# An antibody Fv against a bacterial helix-turn-helix protein

The binder covered a mostly helical surface of a bacterial helix-turn-helix protein, along with two short loops. This surface mixed hydrophobic side chains and histidines with charged residues of both signs. All structures and binding effects here came from models, and experiments might show otherwise.

Target sequence: MTIPAHRIAFGERLRTLRRELGWSSQEAFAHHVGLDRTYISGLERGSRNPTLDVIVKLAHGLDVKPAELLSTIY

Starting Fv: VH: EVQLQESGPGLVKPSETLSLTCTVSGFSVSYRSVSWVRQPPGKGLEWLGVMAAMGNEKYNSVFKSRLTISKDNSKNQVSLKLSSVTAADTAVYYCARLRSRDPDTDYWGQGTLVTVSS VL: DIVLTQSPDSLAVSLGERATINCRASESFEDPRYLSPHWFQQKPGQPPKLLIYRTSNRASGIPDRFSGSGSRTDFTLTISSLQAEDVAVYYCHQLYAMISTFGGGTKVEIK

Folding the sequences together gives this model.
Amino acid sequence: MTIPAHRIAFGERLRTLRRELGWSSQEAFAHHVGLDRTYISGLERGSRNPTLDVIVKLAHGLDVKPAELLSTIY
Amino acid sequence: EVQLQESGPGLVKPSETLSLTCTVSGFSVSYRSVSWVRQPPGKGLEWLGVMAAMGNEKYNSVFKSRLTISKDNSKNQVSLKLSSVTAADTAVYYCARLRSRDPDTDYWGQGTLVTVSS
Amino acid sequence: DIVLTQSPDSLAVSLGERATINCRASESFEDPRYLSPHWFQQKPGQPPKLLIYRTSNRASGIPDRFSGSGSRTDFTLTISSLQAEDVAVYYCHQLYAMISTFGGGTKVEIK
């Protein structure tokens, strides 16, 4: 099964921003945004396709524009 | 066109509660966090806490037991309450949108002096 | 929590000379590789103004005599040629998991 390149790019970008902004633990970040840790893990590995509402929720949790999460998708 | 403006009583008696409101225009407090920062006269900046866009707050551990930050999304306002004040709480109080990652801009209110005096 | 320690507390520099301000972050259980402080300038009677974000990026409209550098726990703000309008207090600042920390400030004056 091939994970789409845009999901890999999104997942890597999410992980990078999360860590850079001080959320070193997926568990701590998941609690902060009100999502499951396993869902965050799936997003970061590219195995989940987030809805627009999830993308916005993640961005609000990171205190960034939603566009920052999409910036590495071609 | 982003503005933050602090309002509230400029004089508070010792042991009472300091209460301030930050009124925001140019962005929504539903989308961005707002912090409270204070500066005692002649002293440095002290971060008090933040109200996150998602409605969860975080506090400086030094003030955590006395501090409540809340917001009203419909009025685009973030409020601060600091209980059991002493003369050490005399300061200029700012609300601010502090920079996270975007190349654009922190924004600070002009600040409001609160004096704790008998 | 991260503590930021600035040095010196105050600094007197001749016009046209270099001013150097240091900021050291305390070690924490968090990974210091992701520390990336900001620098603020505050003039009397004014709120702070962003100079440098994420260690080394100048904010919009900031002259190139201001530069930042550093890594891990040790960071520096440099004013390459001090001007009269640069007399101010300078603060380093870190935002980490929504917790903000300011350094104690460095007052820069003309010698």
């Amino acid at each position: 099964m091939t994970i789409p390149a845009h999901r890999i790019a999104f997942g890597e970008r999410l992980r990078t921003l999360r860590r850079e902004l001080g959320w070193s633990s997926q568990e701590a970040f998941a609690h902060h945004v009100g999502l499951d840790r396993t869902y965050i893990s799936g997003l970061e590995r590219g195995s989940r396709n987030p809805t627009l509402d999830v993308i916005v929720k993640l961005a609000h949790g990171l205190d960034v524009k939603p566009a920052e999460l999409l910036s590495t998708i071609y | 066109e982003v503005q933050l403006q602090e309002s509230g009583p400029g004089l508070v008696k010792p042991s009472e509660t300091l209460s301030l409101t930050c009124t925001v225009s140019g962005f929504s407090v539903s989308y961005r966090s707002v912090s409270w920062v204070r500066q005692p006269p002649g002293k440095g900046l002290e971060w008090l806490g933040v109200m996150a866009a998602m409605g969860n707050e975080k506090y400086n551990s030094v003030f955590k037991s006395r501090l409540t930050i809340s917001k009203d999304n419909s009025k685009n306002q973030v409020s601060l309450k600091l209980s059991s004040v002493t003369a050490a709480d005399t300061a200029v109080y700012y609300c601010a949108r502090l920079r996270s990652r975007d190349p654009d801009t922190d924004y600070w209110g002009q600040g409001t002096l609160v004096t704790v005096s008998s | 929590d991260i503590v930021l320690t600035q040095s010196p507390d105050s600094l007197a520099v001749s016009l046209g000379e270099r001013a150097t301000i240091n900021c050291r972050a305390s070690e924490s259980f968090e990974d210091p590789r992701y520390l990336s402080p900001h620098w603020f300038q505050q003039k009397p009677g004014q709120p702070p103004k962003l100079l440098i974000y994420r260690t080394s990026n100048r904010a919009s409209g900031i002259p190139d005599r201001f530069s930042g550098s550093g890594s891990r726990t040790d960071f520096t703000l440099t004013i390459s040629s001090l001007q009269a309008e640069d007399v101010a207090v300078y603060y380093c600042h870190q935002l980490y998991a929504m917790i903000s920390t300011f350094g104690g400030g460095t007052k820069v004056e003309i010698k």

Residues were numbered sequentially along each chain, without an antibody numbering scheme. Each design was built from, and compared with, the best one up to that point, called the working design.

## CDR-H2 and target His60

The predicted effect of heavy-chain M54L on affinity was beneficial. Heavy-chain Met54 had rested against target Val33, Lys57 and His60, and leucine kept all of these while also reaching Gly61. Its branched, less flexible side chain probably fitted this patch more snugly. The change entered the working design.

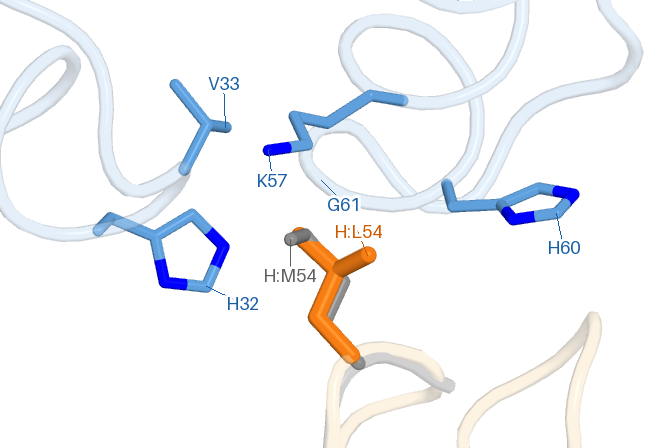
Heavy-chain M54L, with the old side chain in gray, the new one in orange, and target His32, Val33, Lys57, His60 and Gly61 in blue. Dashes in these pictures mark polar contacts in a single prediction; the text goes by what most predictions agree on, which may be fewer bonds.

The heavy-chain A53G change hurt predicted binding and was dropped. Alanine had only grazed target His60, but glycine made no lasting contact, and heavy-chain Leu54 lost target Lys57, although light-chain Met98 gained target Trp23. Removing the methyl group may have loosened the loop.

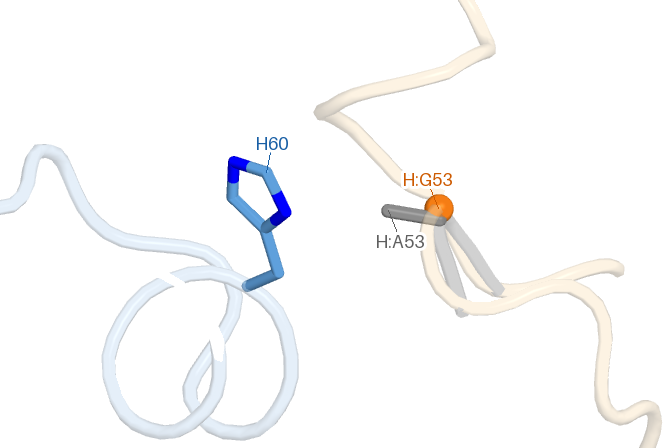
Heavy-chain A53G beside target His60.

## The light chain and the loop around target Gly22

Light-chain Y96N roughly matched the working design in the model and was not kept. Tyrosine had lain against target Leu21 and Gly22, which the shorter asparagine only brushed. Target Arg19 lost both a salt bridge to light-chain Asp31 and an unfavorable approach to light-chain Arg33, effects that may have offset each other.

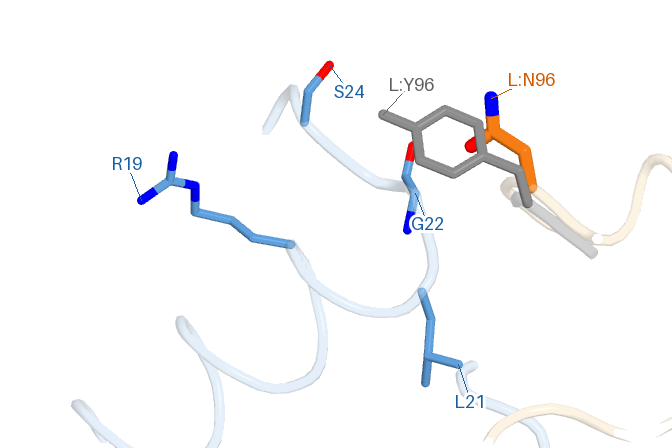
Light-chain Y96N with target Arg19, Leu21, Gly22 and Ser24.

The computed effect of light-chain E30W/A97W on affinity was severely detrimental, and the pair was discarded. Light-chain Glu30 had hydrogen-bonded to target Ser24. Light-chain Ala97 had nestled against target Gly22 and Trp23, its backbone hydrogen-bonded to that of target Leu21. The model could not place the variant reliably, so its contacts were unknown. Crowding at that close backbone approach was a plausible cause, but the two changes were not separated.

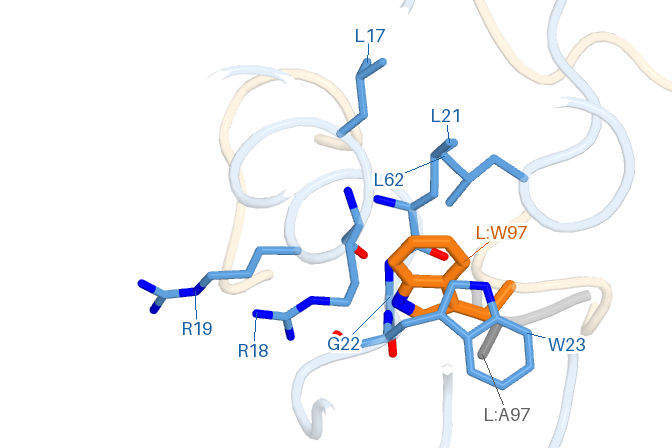
Light-chain A97W laid onto the earlier design's pose, near target Leu21, Gly22 and Trp23.

## Heavy-chain loops along the helices

The heavy-chain N56L/R101W changes hurt modelled binding and were not kept. Asn56 of the heavy chain had hydrogen-bonded to the backbone and side chain of target His32, where leucine offered only packing. Heavy-chain Arg101 had touched target Leu17 and Val64 and formed a salt bridge with Glu20. Tryptophan spread across target Leu17, Glu20, Leu21, Val64 and Glu68 and removed a like charge near Arg13. The wider packing apparently failed to repay the lost polar bonds, though either change could have been responsible.

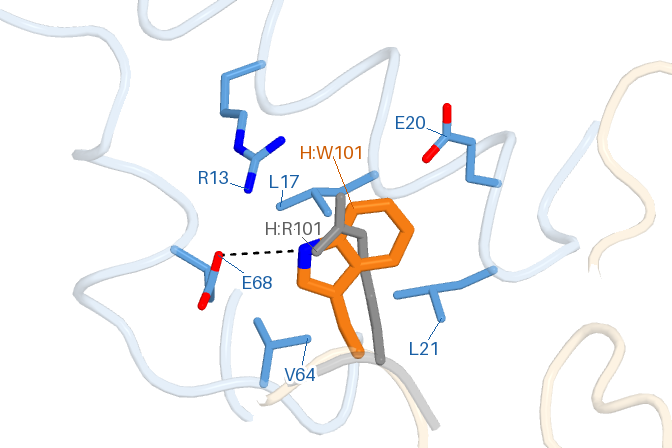
Heavy-chain R101W among target Arg13, Leu17, Glu20, Leu21, Val64 and Glu68.

Heavy-chain Y31F came out about level with the working design in predicted binding, so tyrosine stayed. Both rings leaned on target His60, suggesting that the hydroxyl mattered little. A hydrogen bond gained between light-chain Tyr34 and target Arg19 brought no evident advantage.

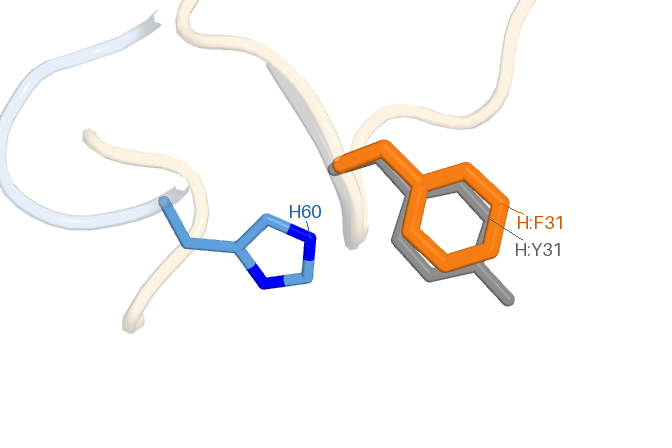
Heavy-chain Y31F beside target His60.

## Around target Asp63 and Arg19

No effect on affinity was expected from heavy-chain R32S, which was not adopted. Arginine had skimmed target Asp63 and Lys65, and serine skimmed Asp63 alone. Heavy-chain Arg99 gained a salt bridge and a backbone hydrogen bond with target Asp63, while heavy-chain Arg101 lost target Leu17, so the rearrangements seemed to balance.

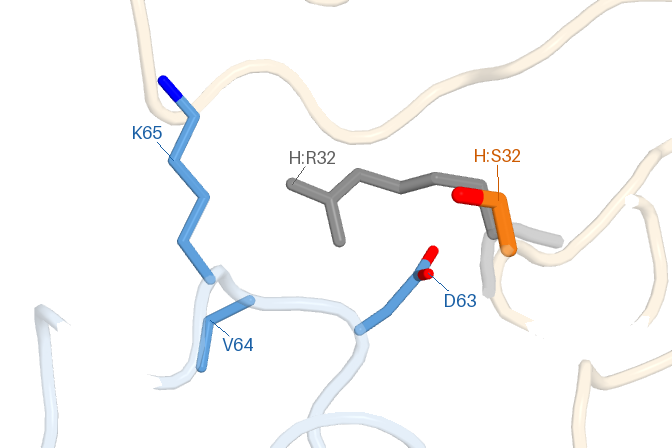
Heavy-chain R32S with target Asp63, Val64 and Lys65.

The heavy-chain S100A/light-chain D31W changes weakened predicted binding and were dropped. Serine had hydrogen-bonded to the backbone of target Asp63, whereas alanine merely brushed target Leu21. Aspartate had formed a salt bridge with target Arg19, whereas tryptophan found no stable partner. Each change removed a polar interaction, and this design alone could not apportion the cost.

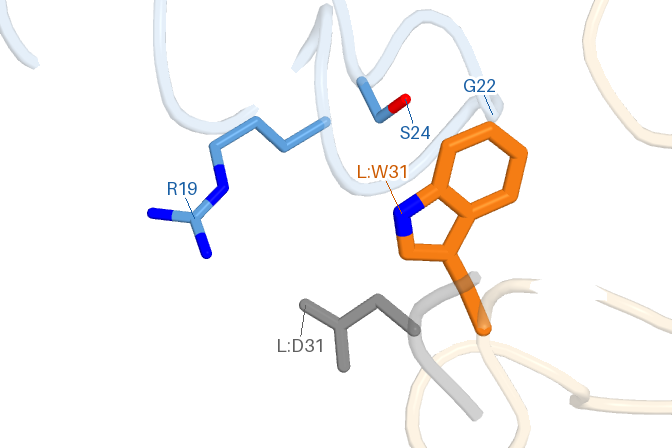
Light-chain D31W with target Arg19, Gly22 and Ser24.

Heavy-chain R32I/light-chain R33W underperformed the working design in the model and was set aside. Isoleucine, like the arginine before it, had only marginal contact with target Asp63. Tryptophan removed a positive charge near target Arg19 but hardly engaged that residue. Heavy-chain Arg97 and Arg99 gained bonds to target Asp63, while heavy-chain Lys58 lost target Trp23. These contacts did not clearly explain the decline.

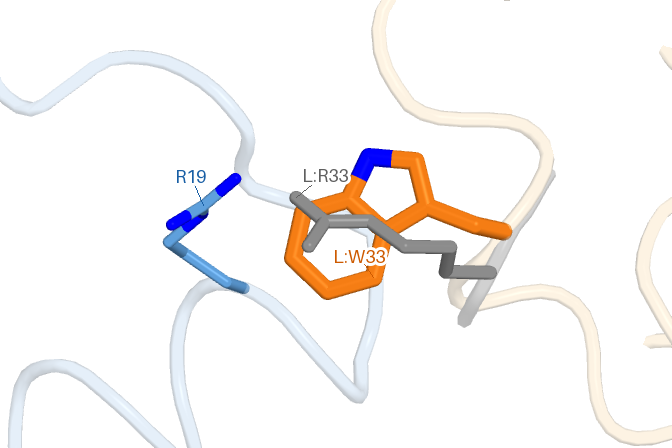
Light-chain R33W beside target Arg19.

## CDR-H2 and CDR-H3

The predicted effect of heavy-chain L54I/R101G on affinity was detrimental, and neither change was kept. Isoleucine retained target Val33, His60 and Gly61 but traded Lys57 for His32. Glycine gave up arginine's salt bridge to target Glu20 and its packing against Leu17 and Val64, leaving faint contact with Leu21 and Val64. Losing the long, charged side chain seemed the likelier cause, though it was not tested alone.

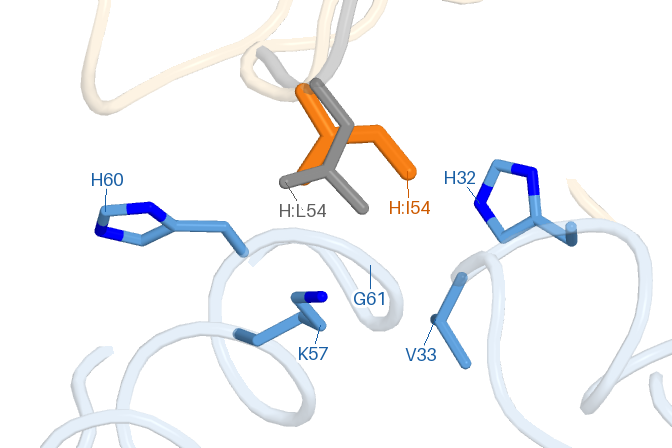
Heavy-chain L54I among target His32, Val33, Lys57, His60 and Gly61.

The heavy-chain S100F change was neutral for computed binding and was not adopted. Phenylalanine lost serine's hydrogen bond to the target Asp63 backbone and made no persistent contact. Heavy-chain Arg99 bonded to that backbone instead, perhaps compensating, while packing against target Lys57 and Leu17 was lost elsewhere.

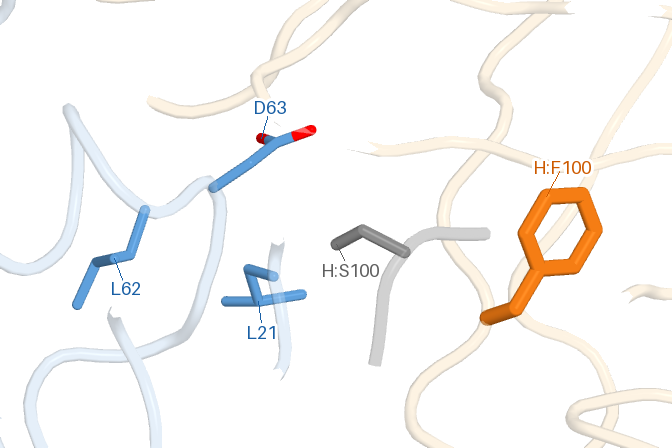
Heavy-chain S100F with target Leu21, Leu62 and Asp63.

## CDR-L3 and CDR-H3 near target Leu21

Light-chain A97F fell far below the working design in predicted binding and was discarded. Where alanine had fitted against target Leu21, Gly22 and Trp23, phenylalanine left the model without a dependable bound arrangement. This single change supported the inference that the position had no room for an aromatic ring, which could also account for the light-chain E30W/A97W result.

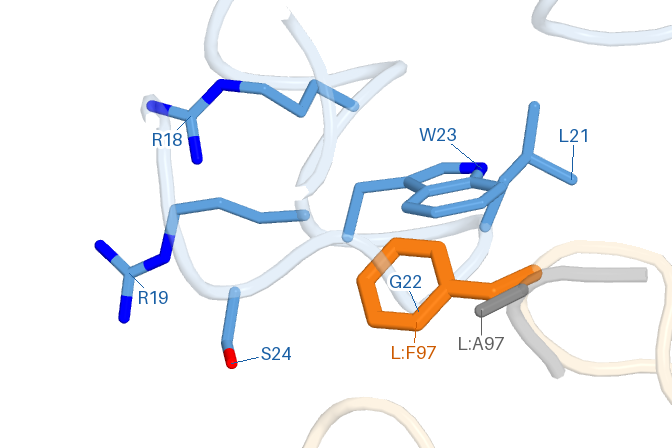
Light-chain A97F laid onto the earlier design's pose, near target Leu21, Gly22 and Trp23.

No effect on affinity was expected from heavy-chain S100T, and serine stayed. Threonine lost the hydrogen bond to the target Asp63 backbone, and nothing replaced it. That bond therefore looked dispensable, which pointed indirectly to light-chain D31W as the costlier partner of heavy-chain S100A.

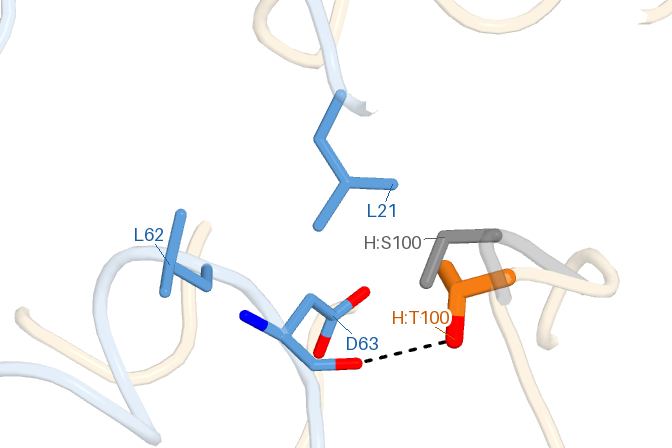
Heavy-chain S100T with target Leu21, Leu62 and Asp63.

## Target His32 and Gly22

The heavy-chain A52S/K58Y changes helped predicted binding, and both joined the working design. Serine, like alanine, scarcely reached target His32. Lysine had lain against target Trp23, whereas tyrosine packed against His32 and hydrogen-bonded to it. Light-chain Met98 picked up target Trp23, and heavy-chain Arg99 settled against target Leu21 and Asp63. A ring bearing a hydroxyl plausibly suited the histidine, but the gain could be assigned only to the pair.

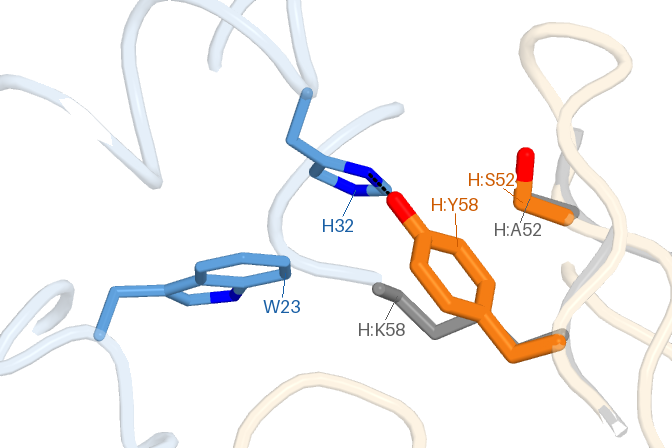
Heavy-chain A52S/K58Y with target Trp23 and His32.

Light-chain Y96R outperformed the updated working design in the model and was carried forward. Arginine covered target Gly22 as tyrosine had. Light-chain Leu35 gained contact with the same glycine, while light-chain Glu30 lost its hydrogen bond to target Ser24. These small shifts offered no clear explanation for the improvement.

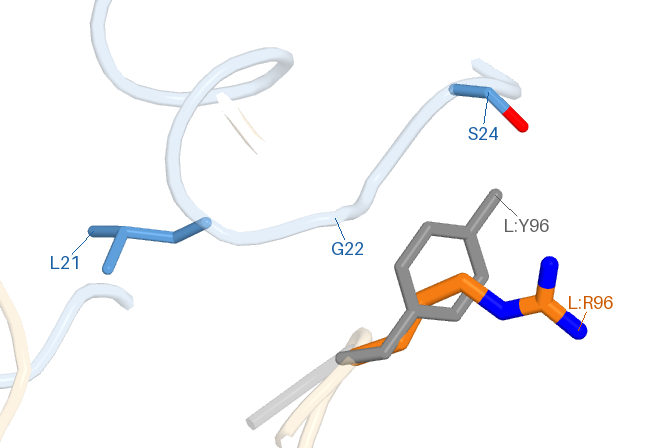
Light-chain Y96R with target Leu21, Gly22 and Ser24.

## The whole interface

The best design combined heavy-chain A52S/M54L/K58Y with light-chain Y96R. Its predicted binding was far better than that of the starting Fv, and its interface was modelled with confidence.

Final Fv: VH: EVQLQESGPGLVKPSETLSLTCTVSGFSVSYRSVSWVRQPPGKGLEWLGVMSALGNEYYNSVFKSRLTISKDNSKNQVSLKLSSVTAADTAVYYCARLRSRDPDTDYWGQGTLVTVSS VL: DIVLTQSPDSLAVSLGERATINCRASESFEDPRYLSPHWFQQKPGQPPKLLIYRTSNRASGIPDRFSGSGSRTDFTLTISSLQAEDVAVYYCHQLRAMISTFGGGTKVEIK

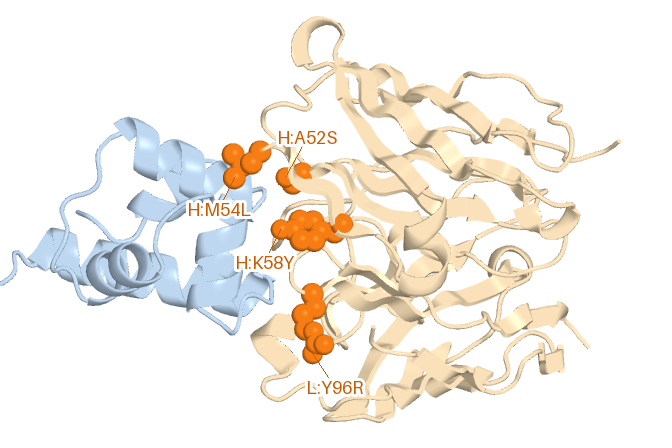
The final complex, with the target in pale blue, the binder in pale orange and the side chains that differ from the start as orange spheres.

In the heavy chain, the predictions favored Leu54 on the patch formed by target Val33, Lys57, His60 and Gly61, with alanine rather than glycine at 53 and either tyrosine or phenylalanine at 31. Target His32 was best served by hydrogen-bonding partners, heavy-chain Asn56 and Tyr58, the latter tested only alongside Ser52. Heavy-chain Ser33, never varied, held target Asp63. The long, positive heavy-chain Arg101 lay against target Leu17 and paired with a target glutamate, Glu20 earlier and Glu68 in the final complex. Heavy-chain position 100 tolerated quite different side chains.

In the light chain, the predictions favored small Ala97 where the backbone met target Leu21, with Arg96 beside it and probably acidic Asp31 near target Arg19. The unchanged light-chain Tyr34 and Met98 supplied further packing. The clearest thing to avoid was an aromatic ring at light-chain position 97. Designs that traded a charged binder residue for tryptophan also consistently fared worse in the predictions, although each carried a second change.